# Editing a minibinder against a Halocatena DUF3006 family protein

The target was a DUF3006 family protein from Halocatena.

Target sequence: MTEYRVSFDAIEDEVAKLILYKDGEFQEHLRYRIEELPDGAERNHLGGDFRPEFDDEGTITALHYDEELSERKREEAKEGVKRFKEKLEDS

Starting minibinder: MDFKEYAEKVAKLFRKKGVTDLSKDEQVSLAYIVKLKFNASLEEIENFLKSLGLDEELIKRAIEYVKKFGKPPEPYRYMVKEMEEILMDFINQ

Predicted complex (target, then binder):
Amino acid sequence: MTEYRVSFDAIEDEVAKLILYKDGEFQEHLRYRIEELPDGAERNHLGGDFRPEFDDEGTITALHYDEELSERKREEAKEGVKRFKEKLEDS
Amino acid sequence: MDFKEYAEKVAKLFRKKGVTDLSKDEQVSLAYIVKLKFNASLEEIENFLKSLGLDEELIKRAIEYVKKFGKPPEPYRYMVKEMEEILMDFINQ
Repeated sequence: MTEYRVSFDAIEDEVAKLILYKDGEFQEHLRYRIEELPDGAERNHLGGDFRPEFDDEGTITALHYDEELSERKREEAKEGVKRFKEKLEDS
Repeated sequence: MDFKEYAEKVAKLFRKKGVTDLSKDEQVSLAYIVKLKFNASLEEIENFLKSLGLDEELIKRAIEYVKKFGKPPEPYRYMVKEMEEILMDFINQ
């Protein structure tokens, strides 16, 4: 089963920069002006993850924010930093 | 502080604290730290990670990530920033 995920990585000069992953592997850099983001994505979703919807031509027509995945990835990063710091704090 | 001095201080810190392995995410983040901080080449990044005694397979994966993405993707962006600050805090003690 093929699974796609899109991450919202940055906003620079009102351009949203996203990354498309296929089965966990990098596929494509995506760029949209903020006002032209596919349906379901907004500026305040920066740092979050989405499930994309495609048309017959392979164009993304919507981005469905995955709140649970986004929160899980954020918590994993925080835990990773905490574990790294703990490695250096042990005397 | 230049890259050589930084690498020596990180290696000394890891030996002092007994840090002998890092997760995949930690190694990718460390690769990005030196790339962004010192504009290190892929070869310099690889040599740095090897000098810390880290797992060769994970080092290759980290180099692959840096080569493919250039800038850290979102999960690594947070880790890169936080880990760099942590390292500087301990190196400057």

All structures and outcomes here were predicted by computer, and no binding was measured.

## Step 1: Glu82Val

Glu82Val, in the binder's C-terminal helix, left the prediction about level with the starting design. Both side chains rested against the target's Val81, so a more hydrophobic residue found no new partner. The starting design remained the incumbent, the best so far and the basis for the next edit.

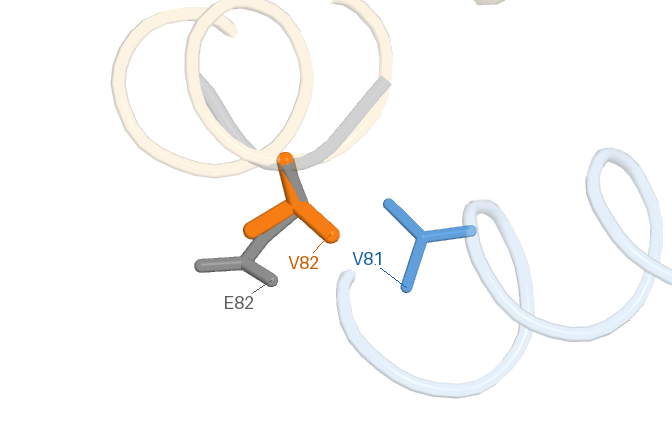
Glu82Val beside the target's Val81, with the old side chain gray, the new one orange and target residues blue. Throughout, dashed lines are the polar contacts of just the one model drawn; a bond that most other predictions lack is treated as absent in the text.

## Step 2: Pro73Met and Glu74Met

Pro73Met and Glu74Met, where a loop enters that helix, made no real difference to the modelled interaction and were dropped. Met73 kept proline's contact with the target's Ile19 and also reached its Asp9. Met74 removed a negative charge near Asp9, but lost the backbone hydrogen bond to it and only grazed the target. Gains and losses may have cancelled.

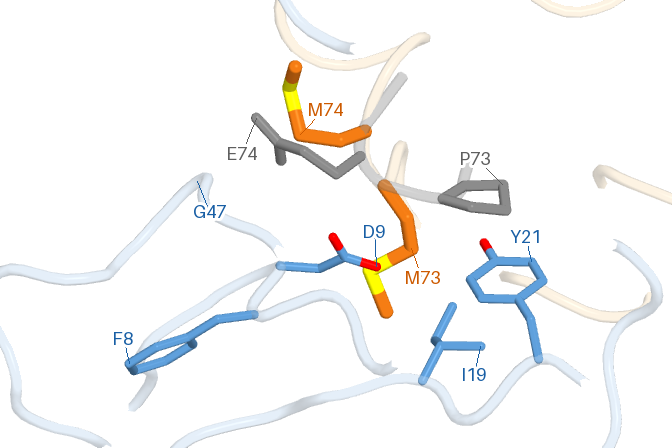
Pro73Met and Glu74Met with the target's Phe8, Asp9, Ile19, Tyr21 and Gly47.

## Step 3: Phe69Val and Pro75Glu

Phe69Val and Pro75Glu came out ahead in the prediction and became the incumbent. In the binder's fourth helix, the smaller Val69 still touched the target's Phe26 but no longer its Ile19. Pro75, early in the C-terminal helix, had made no steady contact, whereas Glu75 formed a salt bridge with the target's Arg5 and a hydrogen bond to its Tyr21. Those polar links offered a plausible explanation, although this step could not separate the two edits.

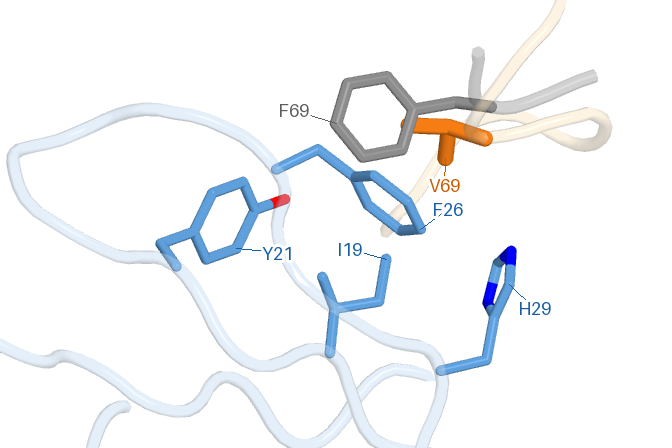
Phe69Val near the target's Ile19, Tyr21, Phe26 and His29.

## Step 4: Phe90Lys

With Phe90Lys, near the binder's C-terminus, the modelled interaction held steady. Phenylalanine had lain against the target's Leu88 and Glu89; lysine kept the first contact and made a salt bridge with the second. However, the binder's Lys17 lost its hydrogen bond to the Leu88 backbone, perhaps offsetting any gain. The incumbent stayed.

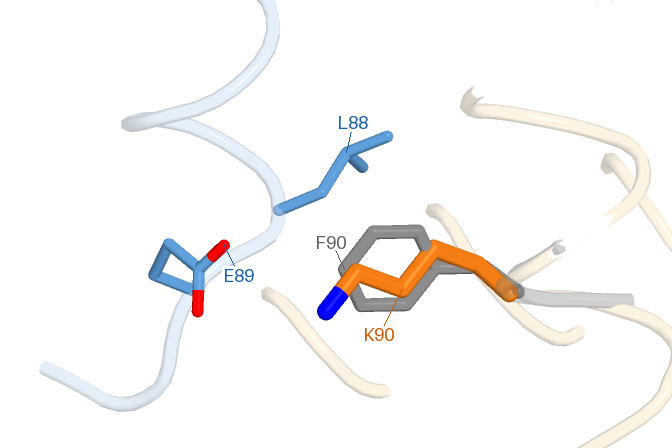
Phe90Lys with the target's Leu88 and Glu89.

## Step 5: Leu87Ile

Leu87Ile tied with the incumbent in the prediction and was not kept. From the binder's C-terminal helix, either isomer met the target's Phe84, suggesting that this hydrophobic contact tolerated a change in branching.

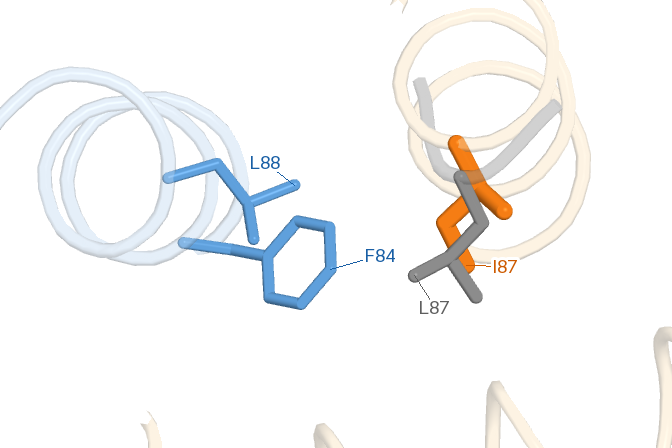
Leu87Ile near the target's Phe84 and Leu88.

## Step 6: Glu74Leu

Glu74Leu made the modelled interaction far stronger and was carried forward. Leucine preserved the backbone hydrogen bond and packing with the target's Asp9, while trading contact with its Gly47 for Leu46. Elsewhere, the binder's Glu75 gained a hydrogen bond to the target's Ser7, Val69 a backbone hydrogen bond to its His29, and Leu22 a contact with its Lys87, although the binder's Arg77 let go of the Asp9 backbone.

A nonpolar side chain probably suited a site flanked by an acid and a leucine. Losing the charge seemed only part of the explanation, since Met74 had brought no gain in step 2, albeit with a second edit and on an earlier design.

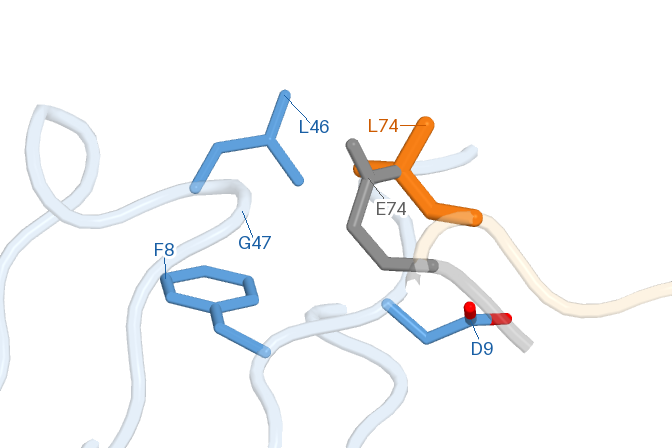
Glu74Leu among the target's Phe8, Asp9, Leu46 and Gly47.

## Step 7: Leu13Lys and Val19Lys

The design carrying Leu13Lys and Val19Lys fell behind in the prediction and was discarded. Leu13, in the binder's first helix, had touched the target's Leu88, and Val19, in the following loop, its Lys87. Neither new lysine made steady contact, and the binder's Phe14 and Leu22 lost contacts with the same target helix. Charge probably disrupted a hydrophobic patch, though the blame could not be divided between the edits.

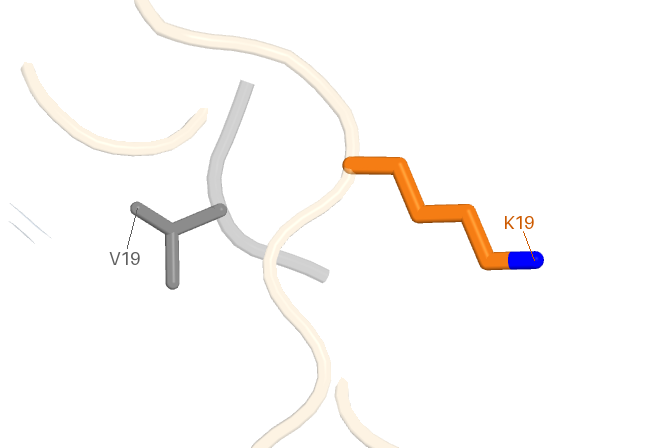
Val19Lys, with the old binder laid onto the new pose and no target residue close enough to be drawn.

## Step 8: Met79Leu

The modelled interaction became far weaker with Met79Leu, so the incumbent stood. From the binder's C-terminal helix, methionine had lain across the target's Gly80 and Val81, but leucine reached only Val81. The binder's Phe14, Leu22 and Tyr65 also lost contacts. A flexible, unbranched chain may have fitted the shallow surface at the glycine better than a branched one, with the mismatch spreading across the interface.

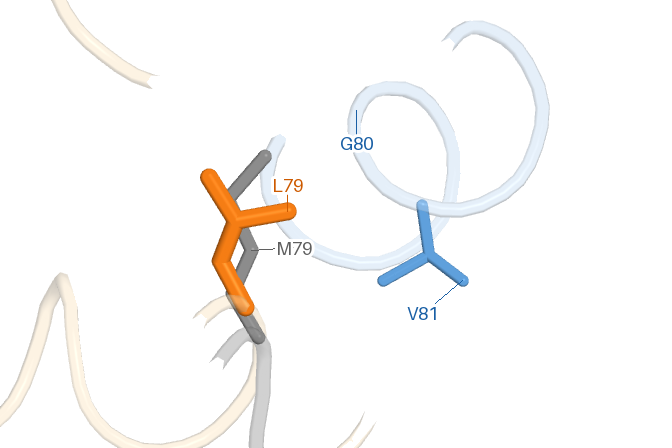
Met79Leu against the target's Gly80 and Val81.

## Step 9: Leu22Phe and Lys68Gln

Together, Leu22Phe and Lys68Gln came out far behind in the prediction, and neither was retained. The binder's loop residue Leu22 had nestled against the target's Phe84 and Lys87, whereas phenylalanine only brushed Lys87. In the fourth helix, Gln68 reproduced lysine's contact with the target's Phe26 and backbone hydrogen bond to its His29. A poorly fitting ring at 22 was therefore the likelier cause, though it was not tested alone.

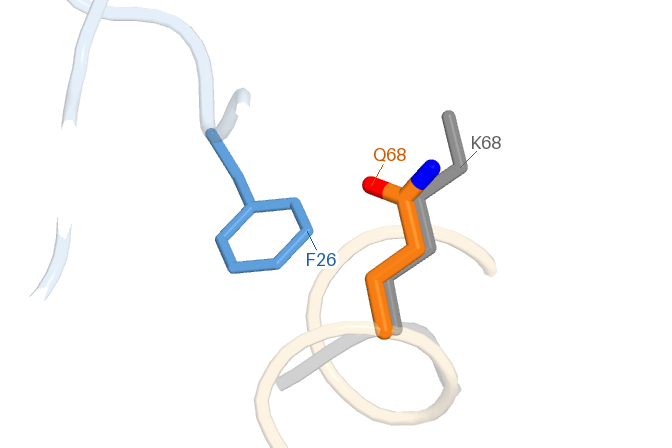
Lys68Gln beside the target's Phe26.

## Step 10: Glu26Gln

Glu26Gln, in the binder's second helix, strengthened the modelled interaction and gave a new incumbent. Glutamate had touched the target's Phe84 and formed a salt bridge with its Lys87. Glutamine gave up both and hydrogen-bonded to the backbone of the target's Gly80, while the binder's Met79 gained contact with the target's Ala77, and Pro73 with its Ile19. An amide can donate a hydrogen bond to a backbone carbonyl, which a carboxylate cannot, and this may have seated the binder more snugly.

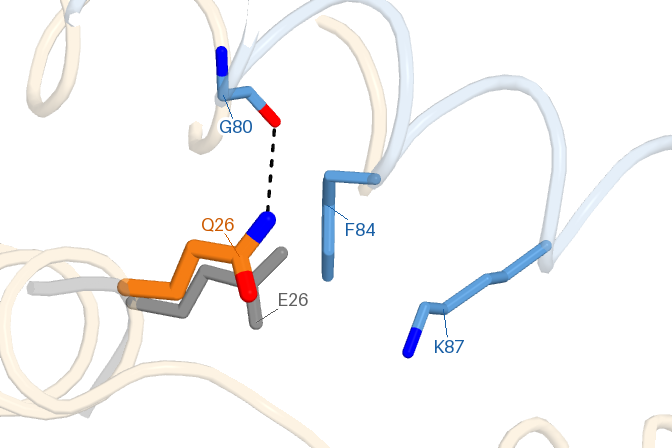
Glu26Gln with the target's Gly80, Phe84 and Lys87.

## Step 11: Tyr78Ile

Tyr78Ile put the design behind in the prediction and was set aside. Extending from the binder's C-terminal helix, tyrosine had covered the target's Ala77, Lys78 and Val81; isoleucine made no lasting contact. The site apparently needed the ring's reach and breadth as well as its hydrophobicity.

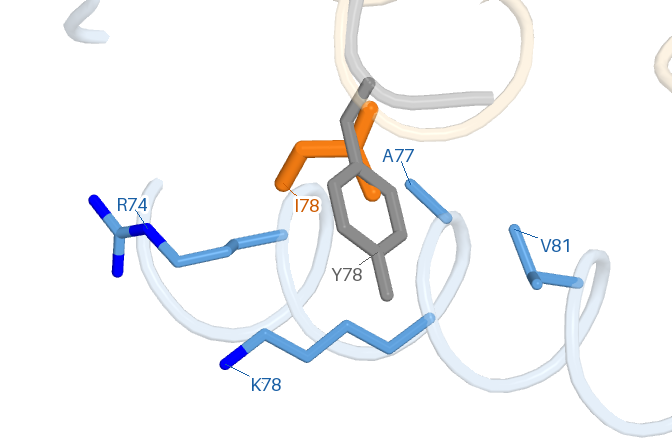
Tyr78Ile near the target's Arg74, Ala77, Lys78 and Val81.

## Step 12: Leu74His and Met79Leu

Combining Leu74His with Met79Leu left the modelled interaction far weaker, and the incumbent was unchanged. Histidine kept the backbone hydrogen bond to the target's Asp9 but left its Leu46, hydrogen-bonding to the Gly47 backbone instead. Leu79 touched the target's Gly80 and Val81 but missed Ala77, again covering less than methionine. Because Met79Leu alone had been very costly in step 8, histidine's own effect remained uncertain.

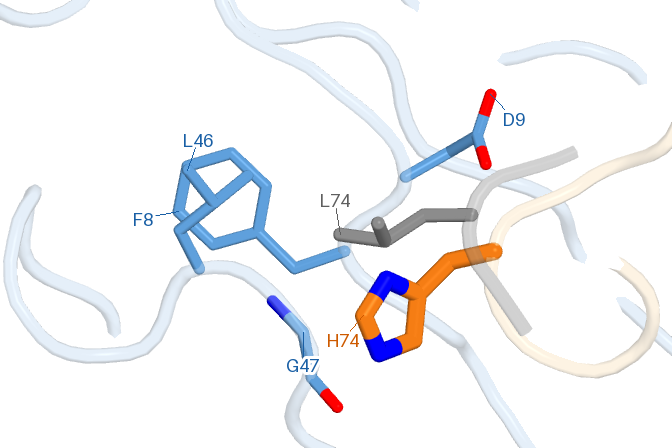
Leu74His among the target's Phe8, Asp9, Leu46 and Gly47.

## Step 13: Glu75Ser

Glu75Ser weakened the modelled interaction and was not adopted. The binder's glutamate had joined the target's Arg5 by a salt bridge and its Ser7 and Tyr21 by hydrogen bonds, despite the like charge of its nearby Asp49. Serine held none of these partners, presumably being too short and lacking the charge.

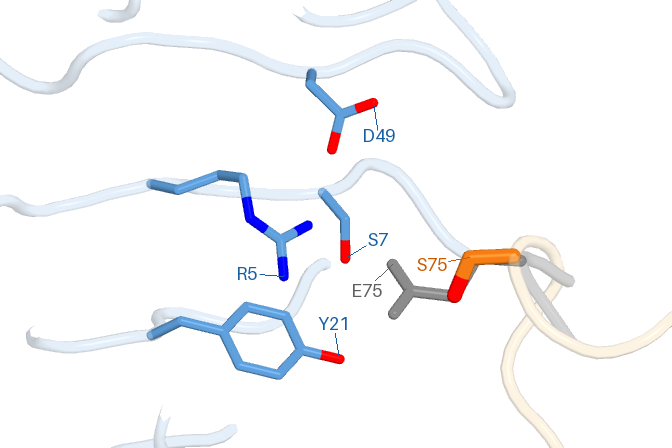
Glu75Ser with the target's Arg5, Ser7, Tyr21 and Asp49.

## Step 14: Phe14Ile

The prediction scarcely moved with Phe14Ile, in the binder's first helix, so phenylalanine stayed. Its ring had pressed against the target's Phe84 and Leu88, which isoleucine only skimmed. The contacts did not explain why this loss cost so little.

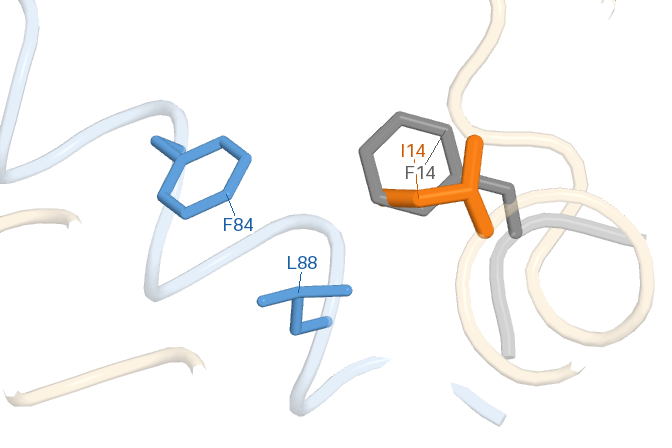
Phe14Ile near the target's Phe84 and Leu88.

## Step 15: Ile86Phe

Ile86Phe, in the binder's C-terminal helix, came out level in the prediction and was not carried forward. The ring kept isoleucine's contacts with the target's Phe84 and Lys85 and extended to its Leu88 and Glu89. Elsewhere, the binder's Glu82 gained a salt bridge with Lys85, while Val69 lost its backbone hydrogen bond to the target's His29. A wider footprint brought no net predicted benefit.

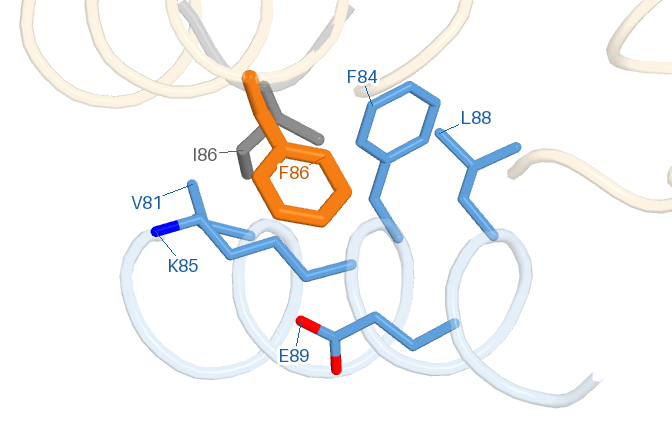
Ile86Phe along the target's Val81, Phe84, Lys85, Leu88 and Glu89.

## Step 16: Glu75Asn

Glu75Asn landed far behind the incumbent in the prediction and was dropped. Shorter and neutral, asparagine lost glutamate's links to the target's Arg5, Ser7 and Tyr21, making only glancing contact with its Asp9 and Ala77. The binder's Tyr65 also stopped resting against Tyr21. As with serine, polarity alone appeared insufficient.

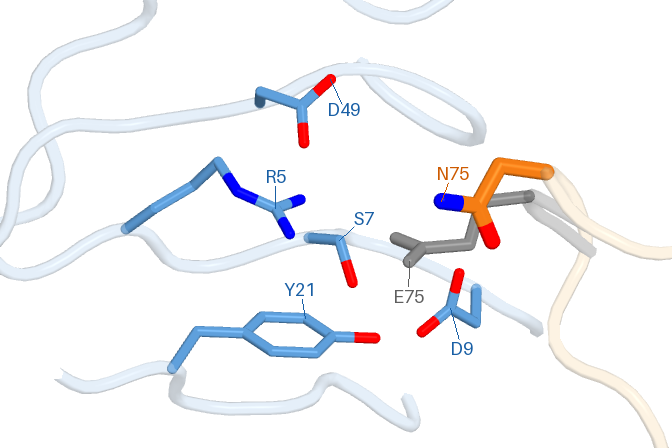
Glu75Asn with the target's Arg5, Ser7, Asp9, Tyr21 and Asp49.

## Step 17: Asp21Glu and Glu82Tyr

Asp21Glu and Glu82Tyr left the modelled interaction essentially unchanged, and the incumbent remained. The binder's loop position 21 hydrogen-bonded to the target's Lys87 through its backbone, which either acid could supply. Tyr82, like glutamate and valine before it, simply leaned on the target's Val81.

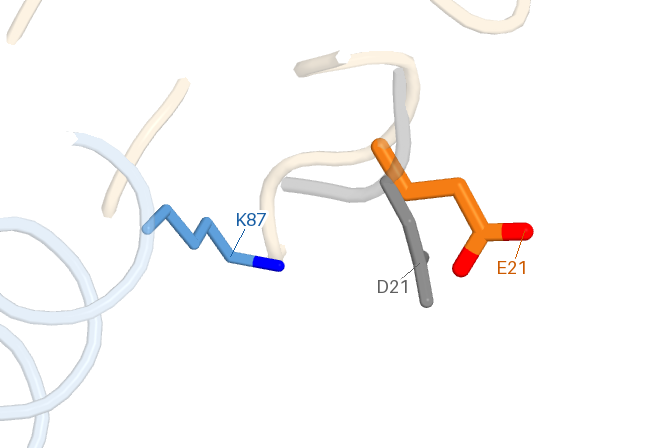
Asp21Glu beside the target's Lys87.

## Step 18: Lys17Glu and Phe90Val

Lys17Glu with Phe90Val drew level in the prediction, so neither was kept. In the binder's first helix, Glu17 still touched the target's Leu88, but lost lysine's hydrogen bond to that backbone and sat near the like-charged target Asp90. Val90 merely grazed Leu88 and left the target's Glu89. These contacts at the end of the target helix apparently carried little weight.

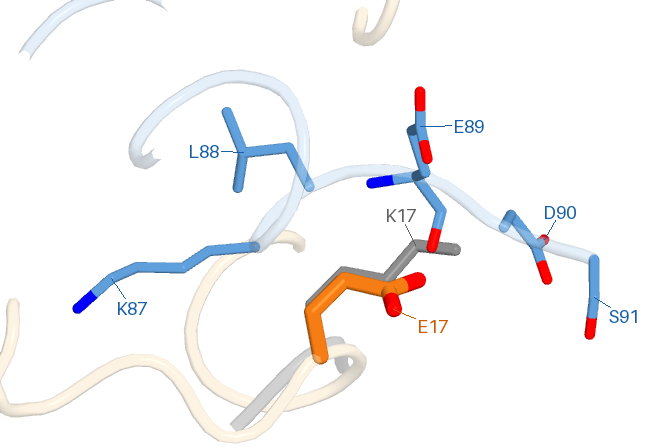
Lys17Glu near the target's Lys87, Leu88, Glu89, Asp90 and Ser91.

## Step 19: Glu75Trp

The modelled interaction grew far weaker with Glu75Trp, which was discarded. Tryptophan abandoned glutamate's partners on the target, Arg5, Ser7 and Tyr21, and lay against the target's Lys73, Glu76 and Ala77, hydrogen-bonding to the Lys73 backbone. The binder's Leu74 lost its backbone hydrogen bond to the target's Asp9, and Tyr65 its packing against Tyr21 and Phe26. The bulky ring probably unsettled its neighbours while failing to replace the charge.

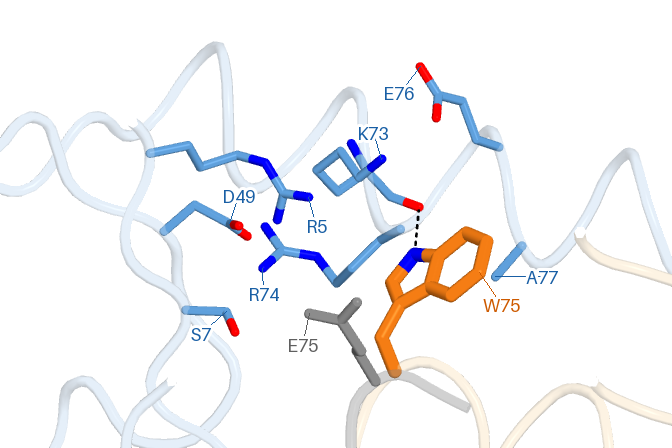
Glu75Trp with the target's Arg5, Ser7, Asp49, Lys73, Glu76 and Ala77.

## The resulting design

The best design came from step 10 and carried Glu26Gln, Phe69Val, Glu74Leu and Pro75Glu. It came out far ahead of the start in the prediction, and its interface was modelled with confidence.

Final sequence: MDFKEYAEKVAKLFRKKGVTDLSKDQQVSLAYIVKLKFNASLEEIENFLKSLGLDEELIKRAIEYVKKVGKPPLEYRYMVKEMEEILMDFINQ

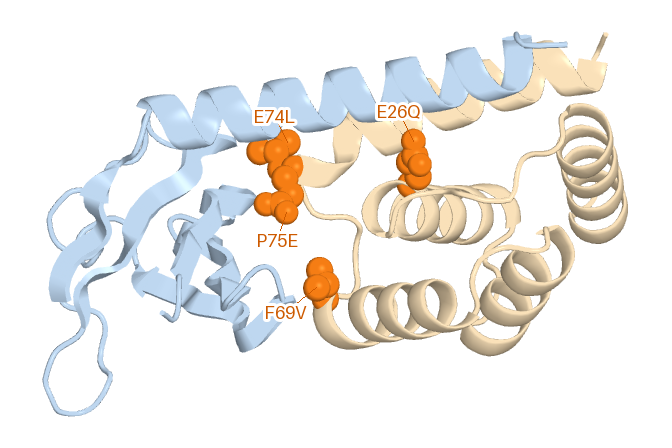
The whole final complex, with the target pale blue, the binder pale orange and side chains that differ from the start as orange spheres.

## What this target wants from a binder

On the target's strands, the predictions favor glutamate at binder position 75, long and charged enough to engage Arg5, Ser7 and Tyr21; serine, asparagine and tryptophan all fell short. Beside it, they favor leucine at 74, touching the target's Leu46 and retaining a backbone hydrogen bond to its Asp9.

Along the target's helix, they favor a broad ring at binder position 78, flexible methionine at 79, and a neutral amide at 26 to meet the target's Gly80 backbone. Branched aliphatic replacements at 78 and 79 are best avoided. Paired edits suggest, less firmly, keeping binder positions 13, 19 and 22 aliphatic beside the target's Phe84, Lys87 and Leu88, avoiding lysine at the first two and a ring at the third.

Binder positions 14, 17, 21, 82, 86, 87 and 90 tolerated the replacements tried, without predicted gain. Overall, the predictions favor a well-matched polar anchor on the strands and closely fitted side chains along the helix over added bulk.